# Designing a nanobody against FliW

The target was the flagellar assembly factor FliW from Nautilia.

Target sequence: MKFKVKKPIPGFENVEEVELSKVDDTIAVLKDGEGRVLFSLINPFALREYSFDVPSDVKALLNINENSKIEVYNNIVMKEPVTESIVNFKAPFLFNLDNQTCAQVILENETFEKMGEFLN

Starting nanobody, numbered sequentially along the chain: EVQLVESGGGVVQPGGSLRLSCVASRIINEYDVFAWYRQTPGNQRDWLATIITDDLTVYADSVKGRFTVSRDNAKNTVYLQMNSLRPEDTALYYCRDPIFGYWGQGTLVTVSS

Backbone model:
């Protein structure tokens, strides 16, 4: 499914449209308009306790209301062994399925964590 | 404004079972994520479980194997089945929408002889 980027993605500011390709209920890939992989993604709720309030500027950019269908994925840098892969909990991607818009949010109180902390 | 309302709390003996319900004031869909927490007086709320899909659920170690989260989207309801209850499970139990940040008001579970 394709989404319009409503806030420039750091390092990929020229990318205005992305494709979210789900591998399973937990893993996805984010591609640009030419099919190039930008990020490997993981559903953060499948890993540990995770929550946030959507910032008001992002709610406005994505036209989010209480009934919106929102999916959340976070960047994962895949490494070998997989326990050394790094998950970015600081910067979730939000995808509004109702209008095909997306943005990355920066969370002040979050951090990067190794995948090995969540396996078991 | 969305409201989450927990129910099903009560008094139960150790080893017993309870099923908690959380009813949302809006229609819930397959993209909604819900979580259960509990709180004892003077402490932070402890995360217990999250449901992402009917087949994708995550549990804190303290409740794994004893608690099961499930959902019925047609009834706008999330469930927490609690088995093999222990006195340390005595708490106020909350459901939460972790994306939008909504909390319920809680339902009290007391496990005592």
């Amino acid at each position: 499914m394709k989404f319009k980027v409503k806030k420039p993605i750091p390092g990929f500011e020229n990318v205005e449209e992305v494709e979210l390709s789900k591998v399973d209920d937990t893993i996805a890939v984010l591609k640009d308009g030419e099919g190039r992989v930008l990020f490997s993604l993981i559903n953060p709720f499948a890993l540990r306790e995770y929550s946030f309030d959507v910032p008001s500027d992002v709610k406005a950019l994505l036209n989010i209301n209480e009934n919106s269908k929102i999916e959340v994925y976070n960047n994962i840098v895949m490494k070998e062994p997989v326990t050394e892969s790094i998950v970015n909990f600081k910067a979730p991607f939000l995808f509004n399925l109702d209008n095909q818009t997306c943005a990355q949010v920066i969370l002040e109180n979050e951090t990067f964590e190794k995948m090995g902390e969540f396996l078991n | 404004e969305v409201q989450l309302v927990e129910s099903g709390g009560g008094v139960v003996q150790p080893g017993g079972s309870l099923r908690l319900s959380c009813v949302a004031s809006r229609i819930i869909n397959e993209y909604d994520v819900f979580a259960w927490y509990r709180q004892t007086p003077g402490n932070q709320r402890d995360w217990l479980a999250t449901i992402i899909t009917d087949d994708l659920t995550v549990y804190a170690d303290s409740v794994k194997g004893r608690f099961t989260v499930s959902r019925d989207n047609a009834k706008n309801t999330v469930y927490l089945q609690m088995n093999s209850l222990r006195p340390e499970d005595t708490a106020l139990y909350y459901c939460r929408d972790p994306i939008f940040g909504y909390w319920g008001q809680g339902t009290l579970v007391t496990v005592s002889s």

Nothing here was measured in a laboratory: every structure and every outcome was computed.

## Around the target's Phe45 and Ile70

The first mutant carried Phe100→Tyr in the nanobody's CDR3, where the phenylalanine lay against the target's Ile70. The modelled interface deteriorated sharply. The tyrosine met the target's Ile64 instead, and the binder's Leu56 lost touch with the target's Asp25. The added hydroxyl may have been hard to accommodate among nonpolar side chains, displacing the ring.

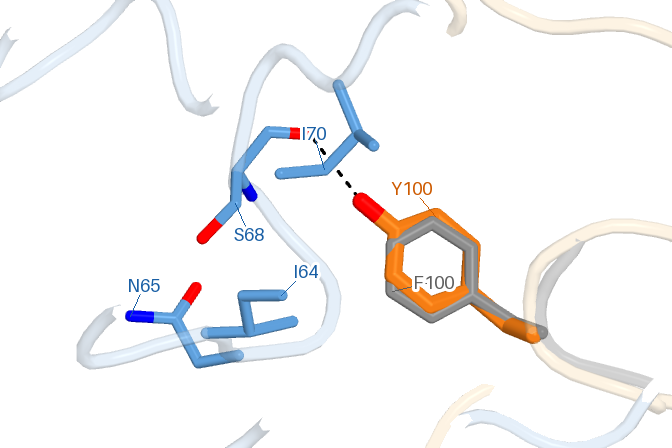
Phe100→Tyr beside the target's Ile64, Asn65, Ser68 and Ile70, with the old side chain gray, the new one orange and target residues blue. Throughout, dashed lines are the polar contacts of just the one model drawn; the description keeps to bonds found in a majority of the models.

In CDR1, Val33→Leu enlarged a side chain resting on the target's Phe45. Computed binding went down. Leucine still reached Phe45, but the binder's Leu56 came away from both Asp25 and Ala46 of the target. The longer side chain probably propped the neighboring CDR2 off the surface.

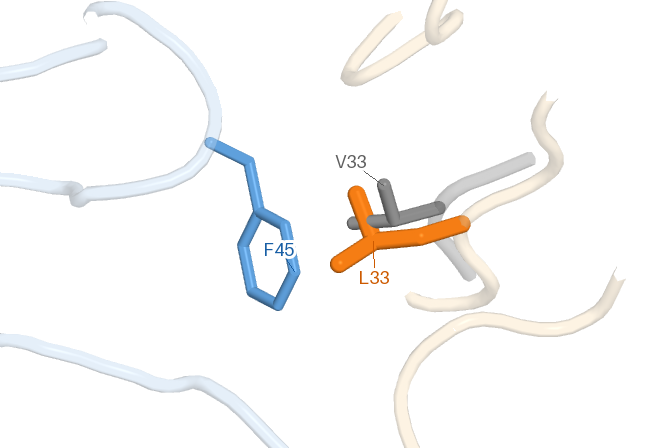
Val33→Leu beside the target's Phe45.

The next mutant paired Ile52→Val in CDR2 with Pro98→Ala in CDR3. Ile52 had touched the target's Phe45 and Ala46, while Pro98 met Phe45 and Ser51 and shared a backbone hydrogen bond with the target's Phe52. The mutant was predicted to bind better and became the current lead, carrying both replacements forward. Ala98 kept the proline's contacts, and Val52 retained only Phe45. The binder's Arg26 and Arg96 settled against the target's Glu66 and Ser51, respectively, although Glu1 and Leu56 each gave up a contact. Smaller side chains or a freer CDR3 backbone may have eased the fit, but neither replacement could be credited separately.

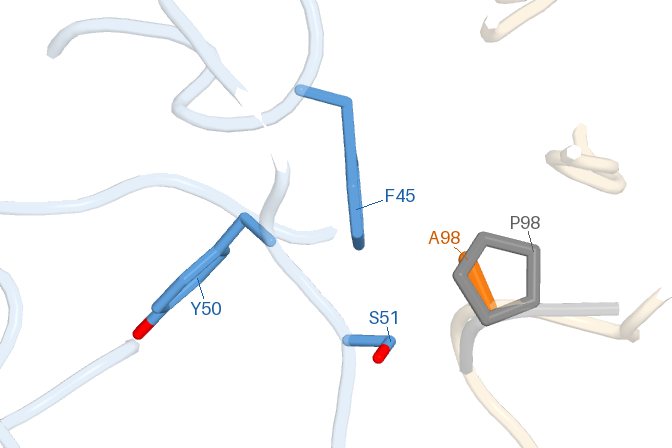
Pro98→Ala with the target's Phe45, Tyr50 and Ser51.

Asn29→Ser in CDR1 came together with Val58→Met in CDR2. The asparagine had only grazed the target's Asn67, Ser68 and Lys69, and the valine sat on its Ala46. This pair was strongly disfavored by the calculation. Ser29 still brushed Lys69 and Met58 still covered Ala46, so the contacts did not explain the loss.

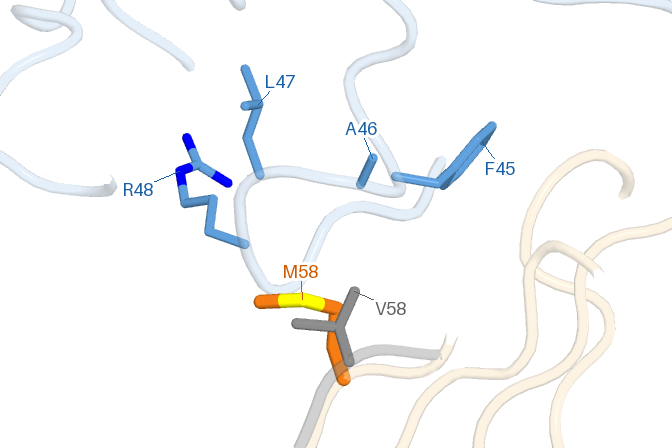
Val58→Met near the target's Phe45, Ala46, Leu47 and Arg48.

Val33→Asp and Phe100→Ile altered the binder's contacts with the target's Phe45 and with its Ile64 and Ile70, respectively. The mutant came out far behind in the prediction. It could not be placed reliably on the target, so no new contacts could be read. Burying a carboxylate against Phe45 would be costly, and isoleucine lacks the reach of an aromatic ring; either could have been responsible.

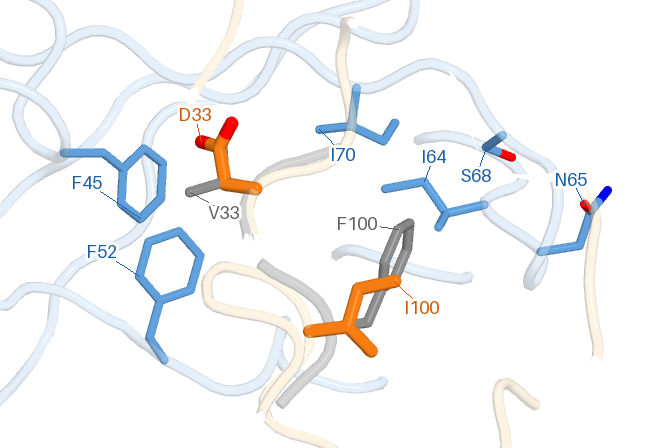
Phe100→Ile and Val33→Asp, laid onto the earlier design's pose, with the target's Phe45, Phe52, Ile64, Asn65, Ser68 and Ile70.

## CDR1 and its partners

Tyr31→Phe removed the hydroxyl from a CDR1 ring lying across the target's Lys69, Glu71 and Leu97. It was combined with Gly101→Ser in CDR3, at the fringe of the target's Phe52 and Asp53. The modelled interface deteriorated. Phe31 kept the same neighbors, and Ser101 made hydrogen bonds to Asp53 and the Phe52 backbone. However, the binder's Arg96 and Ala98 no longer nestled against the target's Ser51, nor Arg26 against Glu66. The serine may have nudged CDR3 aside, or the hydroxyl may have suited its charged surroundings. Either way, new hydrogen bonds did not guarantee a gain.

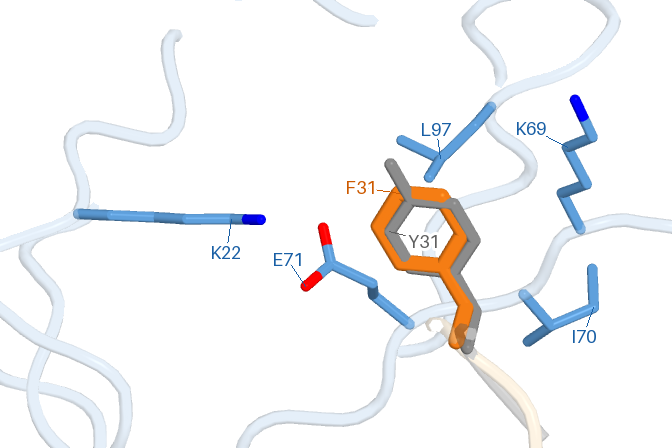
Tyr31→Phe among the target's Lys22, Lys69, Ile70, Glu71 and Leu97.

Another mutant combined Arg26→Asn in CDR1 with Val52→Leu. The arginine had leaned on the target's Glu66 and hydrogen-bonded to its backbone, while the valine touched Phe45. Computed binding went down steeply. Asn26 preserved the hydrogen bond and Leu52 stayed on Phe45, but the nanobody shifted, separating its Leu56, Arg96 and Ile99 from their packing partners on the target, Ala46, Ser51 and Ile70. Leucine's different branching could have forced the movement, though the lost arginine was also a candidate.

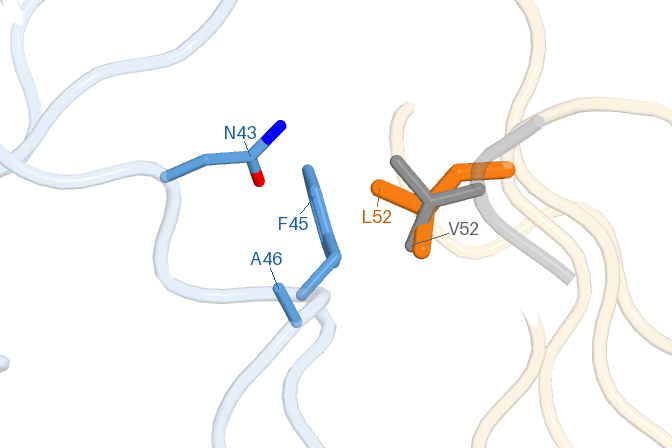
Val52→Leu beside the target's Asn43, Phe45 and Ala46.

Tyr31→Ile and Ile99→Tyr exchanged aromatic and aliphatic character between CDR1 and CDR3. Tyr31 had covered the target's Lys69, Glu71 and Leu97, and Ile99 its Phe45, Ile70 and Val72. The mutant was predicted to bind much worse. It docked differently, with Ile31 on a patch including the target's Val77, Ile86 and Phe112, and Tyr99 hydrogen-bonded to the target's Asn75. The original site probably could not tolerate losing the flat ring, crowding the hydrophobic cluster, or both.

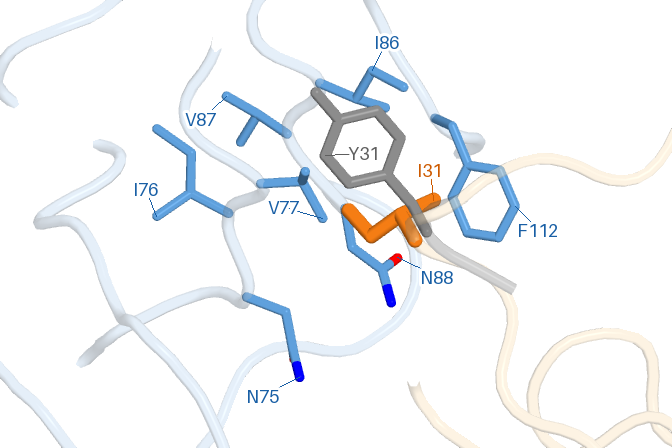
Tyr31→Ile, with the old binder laid onto the new pose, near the target's Asn75, Ile76, Val77, Ile86, Val87, Asn88 and Phe112.

## CDR2 and the target's Asp25 and Phe45–Glu49

Ile27→Arg in CDR1 and Thr50→Phe in CDR2 replaced residues that only skimmed the target, at Asn67 and Phe45 respectively. The calculation strongly disfavored the pair. Arg27 found no stable partner. Phe50 pressed against the target's Phe45, Glu49 and Tyr50, but the binder's framework Tyr37 lost both its hydrogen bond and its packing with Glu49. The large ring seemed to gain contacts at the expense of an existing polar one, although the arginine may have contributed to the decline.

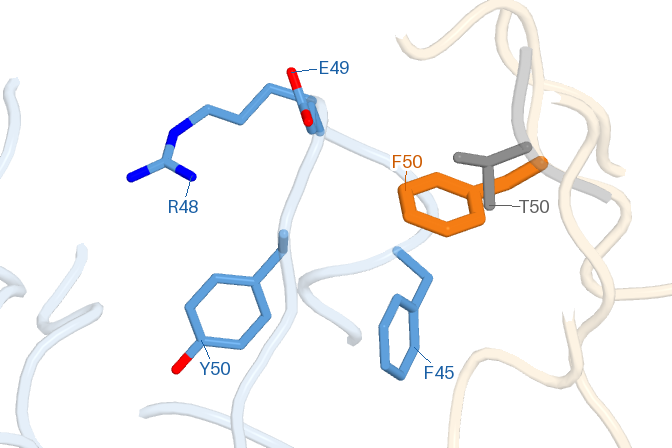
Thr50→Phe with the target's Phe45, Arg48, Glu49 and Tyr50.

Leu56→Asn put a polar group where the CDR2 leucine had rested on the target's Ala46. The modelled interface deteriorated greatly. The asparagine hovered at the edge of the target's Asp25, Thr26 and Ala46, and the binder's Val58 also lost Ala46. A hydrophobic contact had apparently been surrendered with no hydrogen bonds in return.

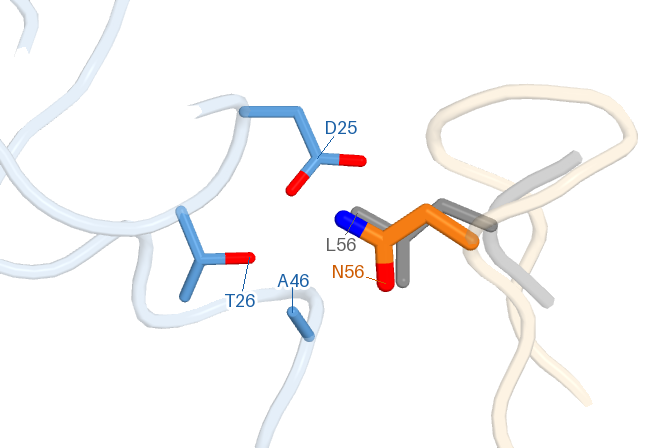
Leu56→Asn near the target's Asp25, Thr26 and Ala46.

Thr50→Asn and Thr53→Ser changed two CDR2 threonines that were only loosely in touch with the target's Phe45 and Asp25, respectively. Computed binding went up, and this mutant became the current lead. Asn50 hydrogen-bonded to the target's backbone at Phe45 and Arg48, while Ser53 remained marginal. The binder's Leu56 regained Asp25 and Phe100 reached Glu66, though Arg96 and Ala98 lost contacts around the target's Ser51 and Phe52. The amide probably reached backbone groups that threonine could not, but this mutant did not separate the two replacements.

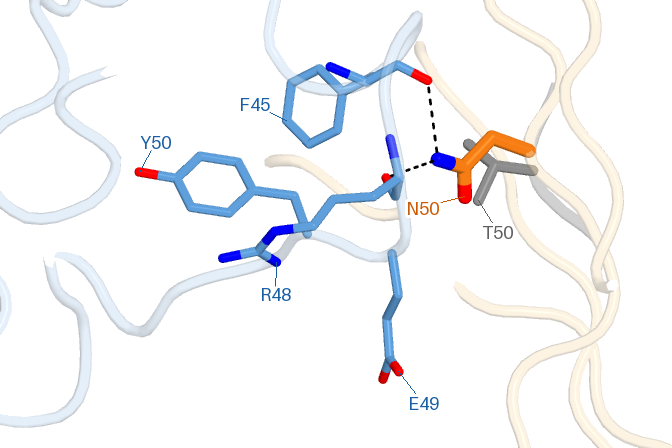
Thr50→Asn with the target's Phe45, Arg48, Glu49 and Tyr50.

Val52→Ile restored the starting residue where valine touched the target's Phe45. Predicted binding was essentially unchanged, and the current lead kept valine. Isoleucine also met Phe45; the CDR3 contacts around the target's Ser51 and Phe52 returned, while those of Leu56 with Asp25 and Phe100 with Glu66 disappeared. Either beta-branched residue seemed to fit, hinting that Pro98→Ala had mattered more in the earlier pair, albeit in a different background.

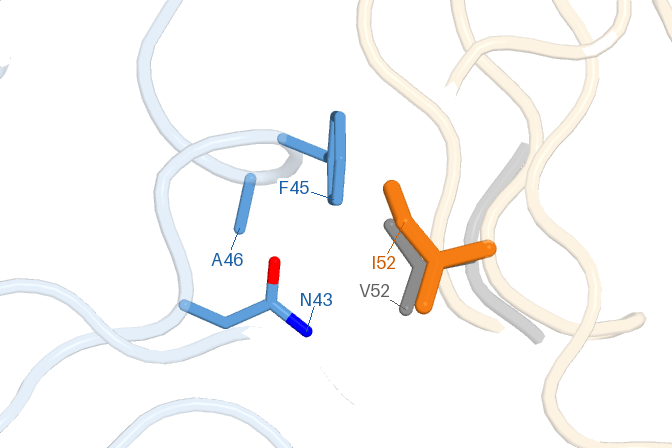
Val52→Ile beside the target's Asn43, Phe45 and Ala46.

Leu56→Asn was then made in the current lead, where the leucine lay against the target's Asp25 and Ala46. The mutant came out ahead in the prediction and took over as the current lead. Asn56 now hydrogen-bonded to Asp25, through both side chain and backbone, and to Thr26. The binder's Val52 gained the target's Ala46 and Val58 gained Leu47, while Phe100 left Ile64. Only Asn50 and Ser53 distinguished this background from the one in which the same replacement had done badly. They presumably positioned CDR2 so that the amide could find its partners.

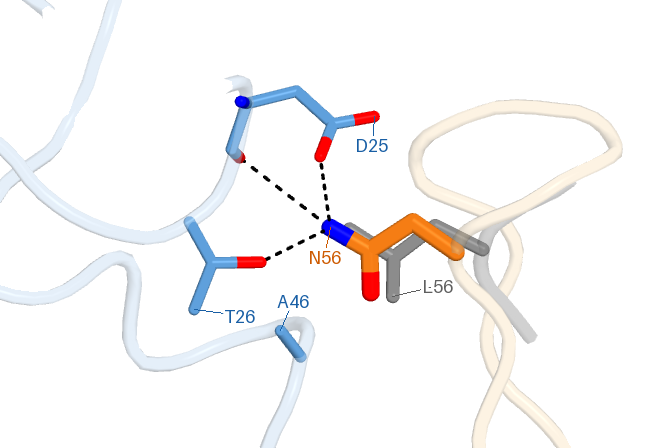
Leu56→Asn with the target's Asp25, Thr26 and Ala46.

## The target's Glu66–Val72 and Phe45–Arg48

Arg26→Leu was paired with Ile99→Leu. By now Arg26 only brushed the target's Glu66 and Asn67, whereas Ile99 still bridged Phe45, Ile70 and Val72. The mutant was predicted to bind worse. Leu26 lay against Glu66, and Leu99 kept Ile70 and Val72 but traded Phe45 for the target's Phe52. The neighboring Phe100 slid from the target's Ser68 and Ile70 toward Ile64 and Asn65. Side-chain shape at position 99 may therefore have mattered, though removing a positive charge near Glu66 could also have hurt.

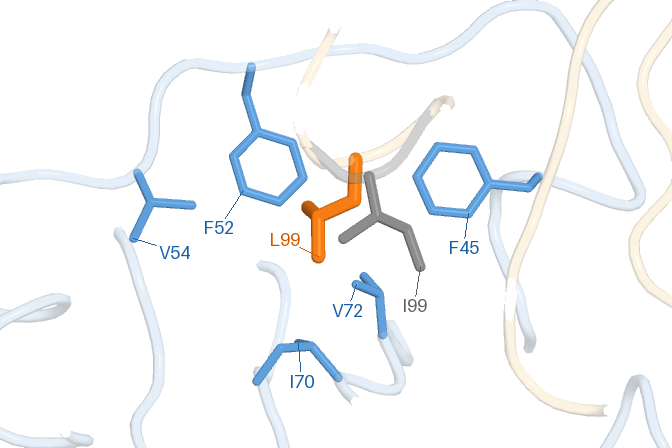
Ile99→Leu among the target's Phe45, Phe52, Val54, Ile70 and Val72.

Asn50→Thr, on its own, replaced the amide bonded to the target's backbone at Phe45 and Arg48. Computed binding fell a long way. Threonine scarcely reached Phe45, and the effect spread along CDR2: Asn56 lost its packing and backbone hydrogen bond with the target's Asp25, and Val58 left Ala46. This isolated the contribution of Asn50 and supported the idea that it held the loop in position for Asn56.

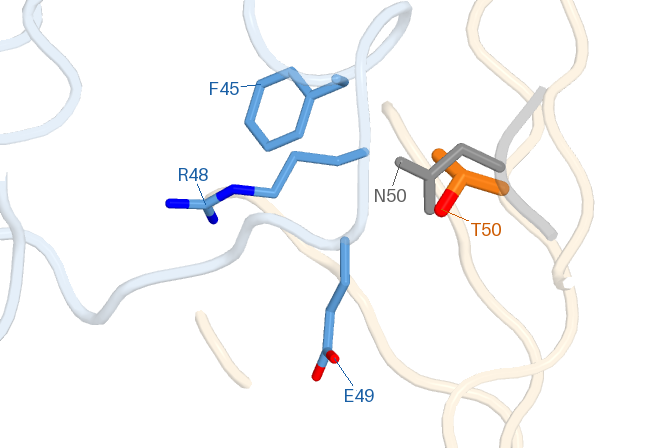
Asn50→Thr beside the target's Phe45, Arg48 and Glu49.

Asn50→Thr was also combined with Val58→Asn, changing both that backbone-bonded amide and the valine covering the target's Ala46 and Leu47. The mutant came out far behind the current lead in the prediction. Thr50 again only grazed Phe45, and Asn58 hydrogen-bonded to the Leu47 backbone. Some CDR3 contacts returned, but the binder's Trp47 lost the target's Arg48, Val52 lost Ala46, and Asn56 lost its bond to the Asp25 backbone. The new amide evidently did not substitute for Asn50; its own effect remained unclear.

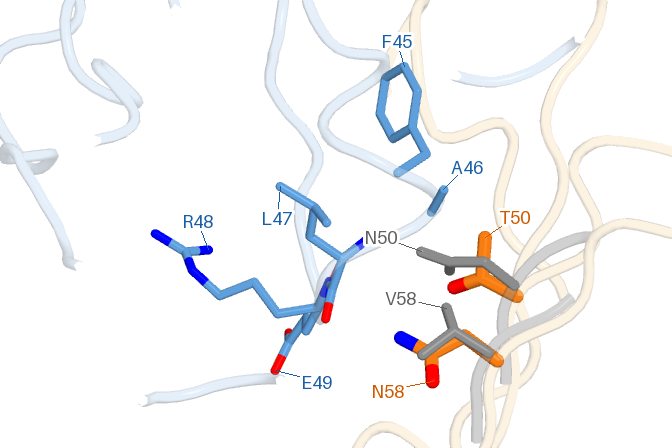
Val58→Asn and Asn50→Thr with the target's Phe45, Ala46, Leu47, Arg48 and Glu49.

## The resulting complex

The best design overall carried Thr50→Asn, Ile52→Val, Thr53→Ser, Leu56→Asn and Pro98→Ala. It was predicted to bind far better than the starting nanobody, with a confidently modelled interface.

Final sequence: EVQLVESGGGVVQPGGSLRLSCVASRIINEYDVFAWYRQTPGNQRDWLANIVSDDNTVYADSVKGRFTVSRDNAKNTVYLQMNSLRPEDTALYYCRDAIFGYWGQGTLVTVSS

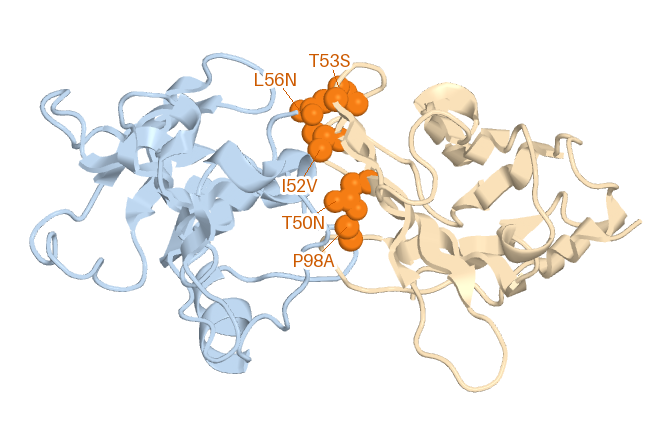
The whole final complex, with the target pale blue, the binder pale orange and the side chains that differ from the start as orange spheres.

## What FliW wants from a binder

The predictions favored compact nonpolar side chains around the target's Phe45: valine at binder position 33, valine or isoleucine at 52, and alanine at 98, with Ile99 bridging to the target's Ile70 and Val72. Phe100 lay on Ile70, Val58 covered Ala46 and Leu47, and Tyr31 spanned Lys69, Glu71 and Leu97. In the framework, Tyr37 and Trp47 engaged the target's Glu49.

In CDR2, the calculation favored polar side chains that worked together. Asn50 bonded to the target's backbone at Phe45 and Arg48, Asn56 to Asp25 and Thr26, and Ser53 to Asp25 in the final model. Asparagine at 56 was favored only with Asn50 present.

The clearest predicted penalties, each seen with a single replacement, came from tyrosine at 100, leucine at 33, a return to threonine at 50, and asparagine at 56 alongside Thr50 and Thr53. Paired replacements argued more tentatively against a charge at 33, a ring at 50 or 99, leucine at 52 or 99, methionine at 58, and giving up Tyr31 or Arg26.